The target is an HPt domain-containing protein from Cyanobacteriota, and the sequence here may be a single domain of it. The site is a largely helical surface, bordered by loops, with both hydrophobic and charged side chains. The binder is a nanobody (VHH) of 117 residues. All structures and binding outcomes described here come from computation, not measurement.

Target sequence: MVRLIVESQLYLYLLSKSDFFSADRSLEIHVELDRLHEVSLGQVELQRELLQTLIEVIQVNLDTIQYALETRDCVTLARCAHQIKGASANVGVPSVQAIAAELECRAIAQNLSDTADLLAALKNQELGLYVFIANHLSE

Starting nanobody: EVQLVESGGGLVQPGGSLTLSCAASGFTFSTLQMAWYRQAPGKKRELVAFITSAGRIAYMDSVKGRFTISRDNAKNSVYLQMNSLRAEDTAVYYCAAWGKGLRGMSWGQGTLVTVSS

Computed backbone of the complex, before any changes:
Amino acid sequence: MVRLIVESQLYLYLLSKSDFFSADRSLEIHVELDRLHEVSLGQVELQRELLQTLIEVIQVNLDTIQYALETRDCVTLARCAHQIKGASANVGVPSVQAIAAELECRAIAQNLSDTADLLAALKNQELGLYVFIANHLSE
Amino acid sequence: EVQLVESGGGLVQPGGSLTLSCAASGFTFSTLQMAWYRQAPGKKRELVAFITSAGRIAYMDSVKGRFTISRDNAKNSVYLQMNSLRAEDTAVYYCAAWGKGLRGMSWGQGTLVTVSS
Repeated sequence: MVRLIVESQLYLYLLSKSDFFSADRSLEIHVELDRLHEVSLGQVELQRELLQTLIEVIQVNLDTIQYALETRDCVTLARCAHQIKGASANVGVPSVQAIAAELECRAIAQNLSDTADLLAALKNQELGLYVFIANHLSE
Repeated sequence: EVQLVESGGGLVQPGGSLTLSCAASGFTFSTLQMAWYRQAPGKKRELVAFITSAGRIAYMDSVKGRFTISRDNAKNSVYLQMNSLRAEDTAVYYCAAWGKGLRGMSWGQGTLVTVSS
């Protein structure tokens, strides 16, 4: 019987070794399956809907974040990062959650240097979520 | 409710090429994520290539550099250009779609590709 911890590690390994590649170097996502199953009641269709909604939250907030960076609006930046952080935590995607938390922290500190790398990481997580849905939730 | 119809499958020699097409109807095509899957006899269906509504693309490693997915929103179509075909590419190829406003994955009925060695 595979223990939950072993299954989680194998799952992360399979994602990192996926037959799929886009621009891969670290296009890894971390989906916490216990949390996703809990909030979806184990229903694949609901899992797909929840992850699609997270993708949409990311997409809308990335557009706003781009504009906030151009105008140096740290308040808006922090609010957008907070929304992504909350949405990813609710669904069980700690990799997105961690990036959003770092963005929020930098916005609160008014230190916007190197935020372009964090935005690129979020965009890669978005693609990774699409790949996860297509590869693991296709039914 | 989207309807998907694949075409372009057939018999081809190793090293040959085929272009698969998938025509979509019954939904706003430009909002859909589109994908090609394949299922070889006795194997599980597997994702081959996928393209988001925004045009971002991912490929299965074993087809990268040989297959190209593309979409034409004006024709409501997605394509899979398959080059340097190998015997292991033999499968039924399925078009699939999902996206905002759809309740799940939609699937075509498939088109058979046979690479005869």

Residues are numbered sequentially along each chain, not by an antibody scheme. At the start, the nanobody's Gln33, Phe50 and Thr52 gather around target Tyr130, while its framework residues Tyr37, Leu47 and Trp107 meet target Ala134 or Ser138. Each variant is made from, and compared with, the best design so far, called the parent.

The first variant combines Gln33Ala in CDR1, Phe50Tyr in CDR2 and Trp98Ile in CDR3, and predicted binding is much weaker. In the parent, Gln33 rests on target Tyr130, Phe50 covers target Leu127, Tyr130 and Val131, and Trp98 lies against target Ile133 and Ala134. The variant cannot be placed on the target with confidence. Smaller side chains and an added hydroxyl may spoil the fit to this hydrophobic patch, but no single mutation can be blamed.

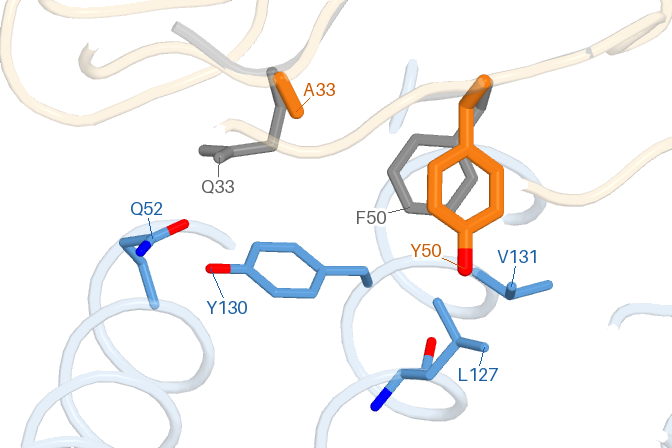
Phe50Tyr and Gln33Ala overlaid on the parent's pose, with old side chains in gray, new ones in orange, and target Gln52, Leu127, Tyr130 and Val131 in blue. These views use one predicted model apiece and draw its polar contacts as dashes; the text follows the consensus of the predictions, so the two can differ.

Tyr59Phe, in CDR2, makes predicted binding stronger. The tyrosine has no consistent partner, whereas the phenylalanine forms a main-chain hydrogen bond with the backbone of target Phe21. Nanobody Asp61 also comes to rest on Phe21, although Arg103 loses its salt bridge to target Glu45. Removing the hydroxyl may let this stretch settle against the target's loop. This variant becomes the parent.

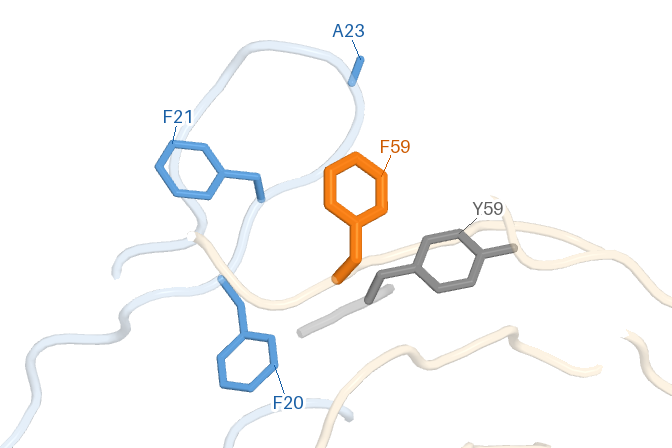
Tyr59Phe beside target Phe20, Phe21 and Ala23.

With Arg56Tyr, also in CDR2, predicted binding is much weaker. The arginine hydrogen-bonds to target Asn124 and the backbone of Lys123, and lies along Lys123 and Leu127. No reliable pose emerges with tyrosine, whose rigid ring probably cannot reproduce that combination of reach and hydrogen bonding. Arg56 stays.

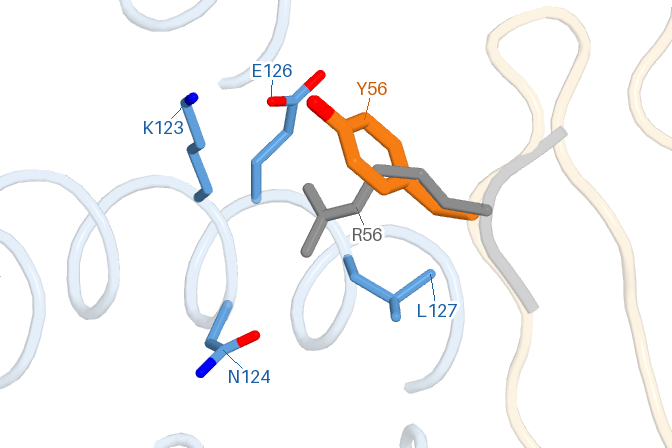
Arg56Tyr overlaid on the parent's pose, near target Lys123, Asn124, Glu126 and Leu127.

Gly104Pro, in CDR3, gives stronger predicted binding. The glycine only grazes target Arg48, while the proline sits against target Ser138. Proline adds a small nonpolar surface and restricts the backbone, and either effect could contribute. The mutation is carried forward with Phe59.

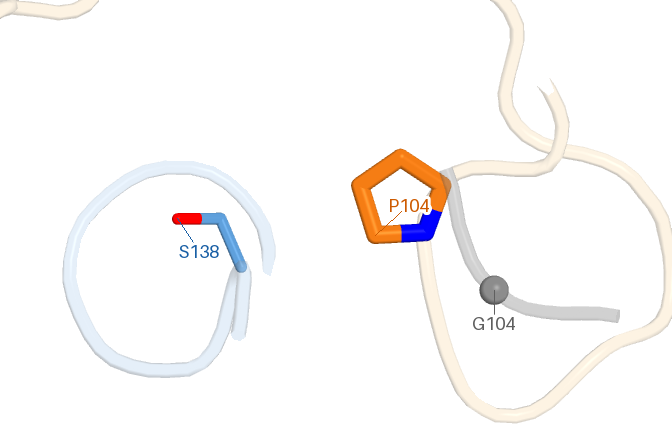
Gly104Pro near target Ser138, with the earlier binder overlaid on the variant's pose.

Phe59Val weakens predicted binding. The backbone bond to target Phe21 disappears, along with neighboring contacts present in the current parent: nanobody Leu47 leaves target Phe20, and nanobody Ile57 and Asp61 lose their hydrogen bonds to target Ser22 and Asp19, respectively. Although valine is hydrophobic, its short, branched side chain seems unable to support the alignment with this loop. The parent is unchanged.

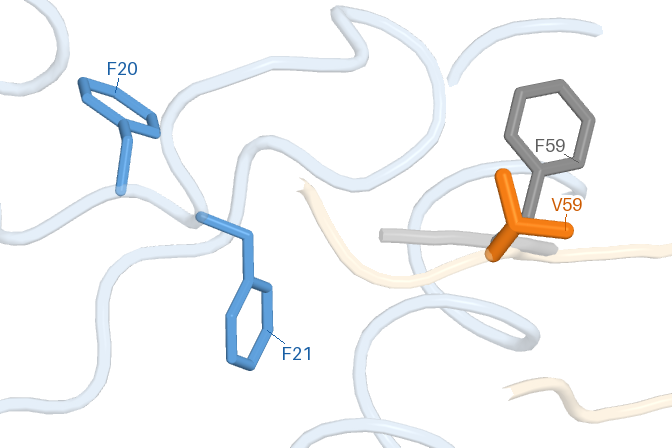
Phe59Val beside target Phe20 and Phe21.

The CDR3 mutation Arg103Asp leaves predicted binding much weaker. In this parent the arginine again forms a salt bridge with target Glu45, despite lying near the like charge of target Arg48. Aspartate gives up the bridge and makes only glancing contact with Arg48, and nanobody Leu47 loses contact with target Asn135. Pairing with the glutamate appears to outweigh any repulsion between the arginines, and Arg103 is retained.

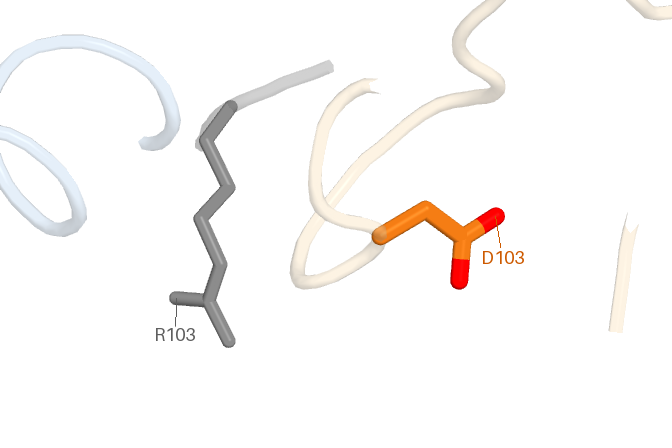
Arg103Asp, with the earlier binder overlaid on the variant's pose and no target residue close enough to be drawn.

For Ala58Leu, in CDR2, predicted binding falls sharply. The alanine lies just within reach of target Phe21, Leu27, Leu127 and Val131, where loop meets helix. These hydrophobic neighbors would suit leucine chemically, yet the variant has no dependable pose. There is probably room for a methyl group and little more, and alanine remains.

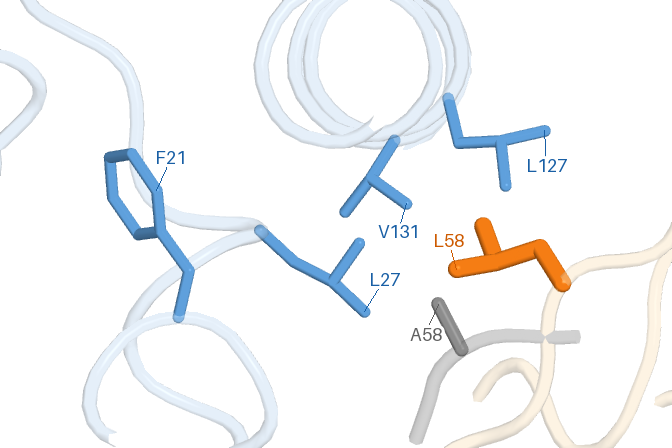
Ala58Leu among target Phe21, Leu27, Leu127 and Val131.

Leu102Arg, in CDR3, leaves predicted binding about the same. Where leucine merely brushes target Arg48, arginine hydrogen-bonds to target Gln43 and lies against Glu49 in a salt bridge. Meanwhile nanobody Arg56 loses its hydrogen bond to target Asn124. That loss, or the cost of taking water away from charged groups, may cancel the gains. The mutation is not kept.

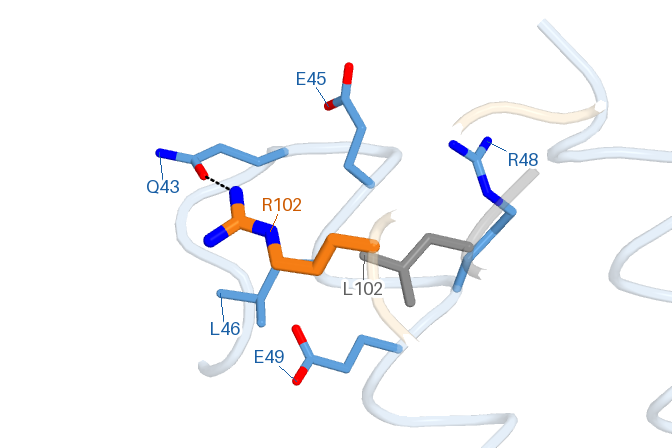
Leu102Arg with target Gln43, Glu45, Leu46, Arg48 and Glu49.

With Phe59Asn, predicted binding is far weaker. As with valine, the backbone bond to target Phe21 is lost, Leu47 parts from target Phe20, and Ile57 no longer bonds to target Ser22. Nanobody Met60 also leaves Phe20. Together with the tyrosine and valine results, this suggests that a large, wholly nonpolar ring best organizes this segment, even though the residue's own bond to the target runs through the main chain. Phe59 stays.

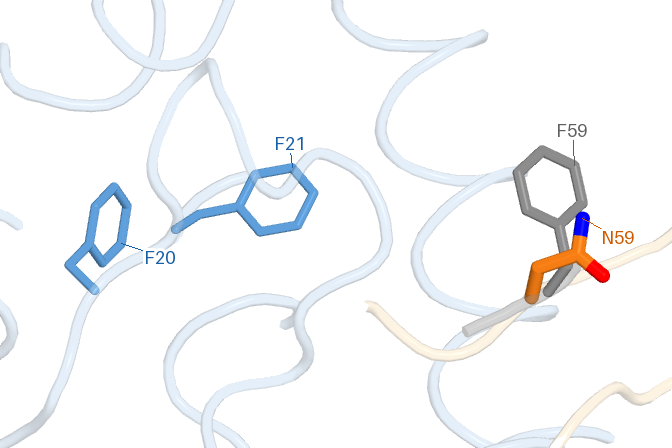
Phe59Asn beside target Phe20 and Phe21.

Arg56Trp results in weaker predicted binding. The indole still lies against target Lys123 and Leu127, but the arginine's hydrogen bonds to the Lys123 backbone and Asn124 are gone. A new bond from the backbone of nanobody Gly101 to target Gln52 does not make up the difference. Packing alone seems to do only part of the arginine's job, and the parent stands.

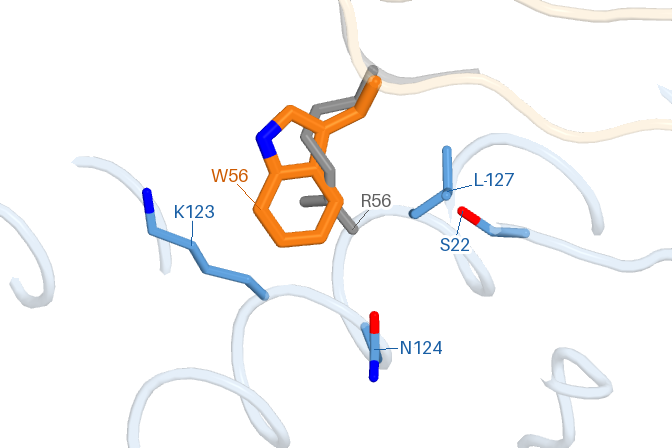
Arg56Trp with target Ser22, Lys123, Asn124 and Leu127.

Thr52Tyr, in CDR2, greatly weakens predicted binding. The compact threonine fits against target Tyr130, and with tyrosine in its place the complex cannot be modelled confidently. Aromatic rings can stack, but nanobody Gln33 and Phe50 already adjoin Tyr130, so crowding is a plausible cause. Threonine is retained.

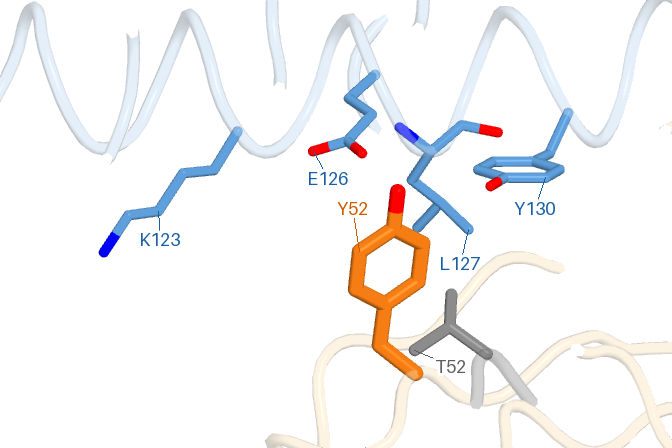
Thr52Tyr near target Lys123, Glu126, Leu127 and Tyr130.

With Met105Phe, in CDR3, predicted binding is stronger. The methionine, which touches target Ser138 in the starting design, has no lasting contact in this parent. Phenylalanine reaches target Arg48, Ile133, Ala134 and Ser138, its rigid ring apparently filling space that the flexible chain leaves open. Nanobody Trp98 trades target Ala134 for Tyr130, and Arg56 loses its bond to target Asn124. Phe105 joins Phe59 and Pro104 in the parent.

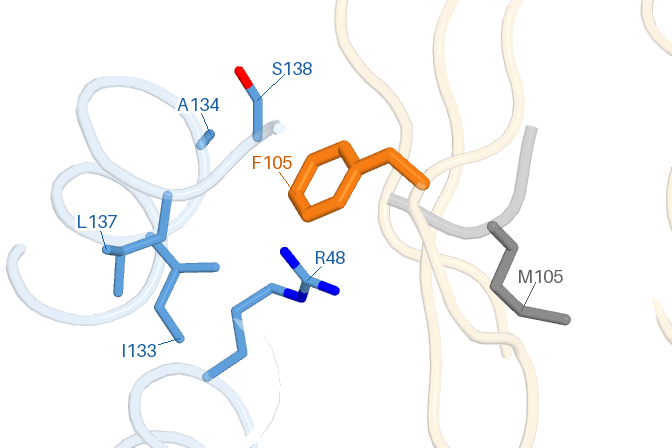
Met105Phe with target Arg48, Ile133, Ala134, Leu137 and Ser138, the earlier binder overlaid on the variant's pose.

Arg56Tyr, repeated on this new parent, again makes predicted binding much weaker. Here the arginine forms a salt bridge with target Glu126 while keeping its bond to the Lys123 backbone and its contact with Leu127. Neutral tyrosine cannot supply such a bridge, and its pose is once more uncertain. Arginine stays, seemingly suited to this spot even as its polar partners shift.

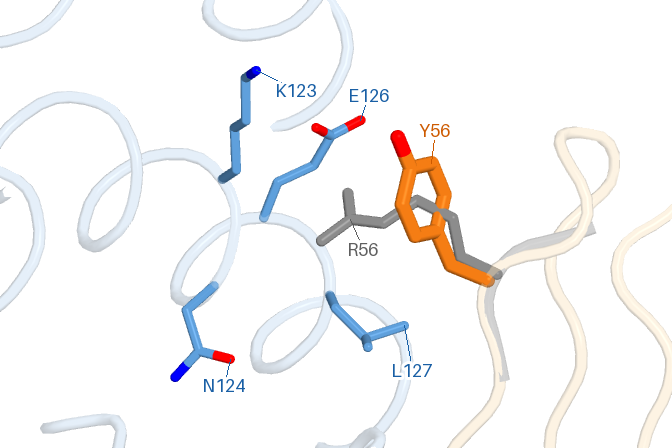
Arg56Tyr overlaid on the pose of the Phe105 parent, near target Lys123, Asn124, Glu126 and Leu127.

Trp98His brings a large drop in predicted binding. The tryptophan lies on target Tyr130 and Ile133, whereas the histidine variant finds no convincing placement. Histidine is aromatic too, but smaller and more polar, and is probably a poor cover for these hydrophobic side chains. The mutation is set aside.

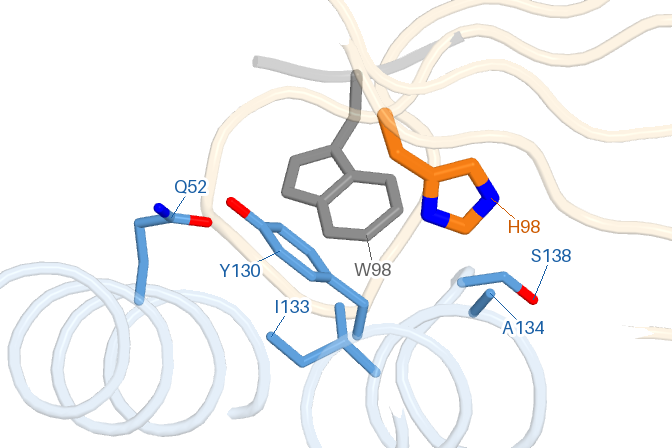
Trp98His overlaid on the parent's pose, near target Gln52, Tyr130, Ile133, Ala134 and Ser138.

Trp98Phe, Lys100Arg and Pro104Gly, made together in CDR3, strengthen predicted binding. Phe98 keeps the contacts with target Tyr130 and Ile133 and adds target Gln52. Where Lys100 now only skims target Glu56, Arg100 lies against it, forms salt bridges with it and Glu49, and hydrogen-bonds to target Thr53. Position 104 has only marginal contact with target Arg48 as either proline or glycine, while the backbone of nanobody Arg103 gains a hydrogen bond to Arg48. The new polar network is a plausible source of the gain, but the mutations' contributions cannot be separated. All three are kept.

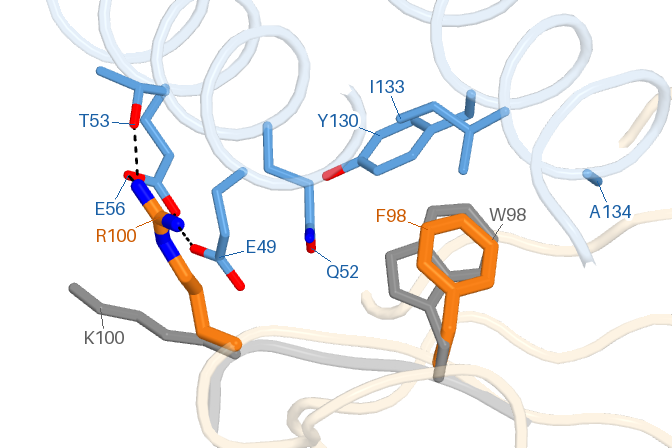
Trp98Phe and Lys100Arg with target Glu49, Gln52, Thr53, Glu56, Tyr130, Ile133 and Ala134.

This variant is the best of the series, with a confidently modelled interface and much stronger predicted binding than the start. It differs from the start by Tyr59Phe, Trp98Phe, Lys100Arg and Met105Phe, position 104 having returned to glycine.

Final nanobody: EVQLVESGGGLVQPGGSLTLSCAASGFTFSTLQMAWYRQAPGKKRELVAFITSAGRIAFMDSVKGRFTISRDNAKNSVYLQMNSLRAEDTAVYYCAAFGRGLRGFSWGQGTLVTVSS

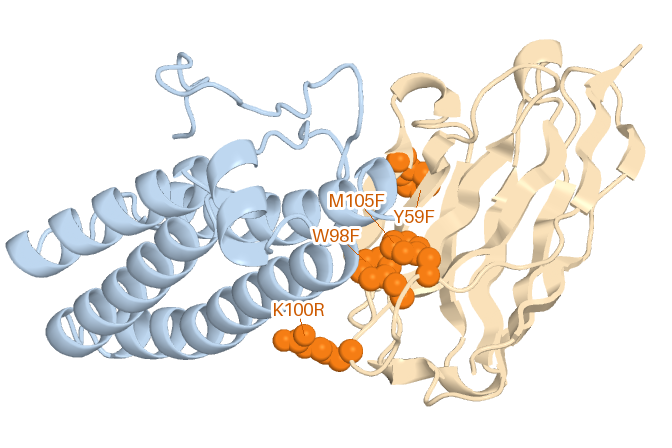
The whole final complex, with the target in pale blue, the nanobody in pale orange, and side chains that differ from the start as orange spheres.

The predictions favor a binder that covers the target's Leu127, Tyr130, Ile133 and Ala134 with nonpolar rings, here the nanobody's Phe50, Phe98 and Phe105, supported by Gln33 and the framework's Tyr37, Leu47 and Trp107. They also favor phenylalanine at binder position 59, where the surrounding main chain pairs with the target loop from Asp19 to Ser22. Around this core they favor arginines: at binder position 56 for the backbone of target Lys123, at 103 for target Glu45 and, on the evidence of a combined variant only, at 100 for target Glu49 and Glu56.

The same predictions argue against bulk in place of the nanobody's Thr52 and Ala58, aromatic rings at 56, smaller or more polar residues at 59, histidine at 98 and a negative charge at 103. Binder position 102 accepts leucine or arginine about equally, and the choice between glycine and proline at 104 remains unresolved in the final loop.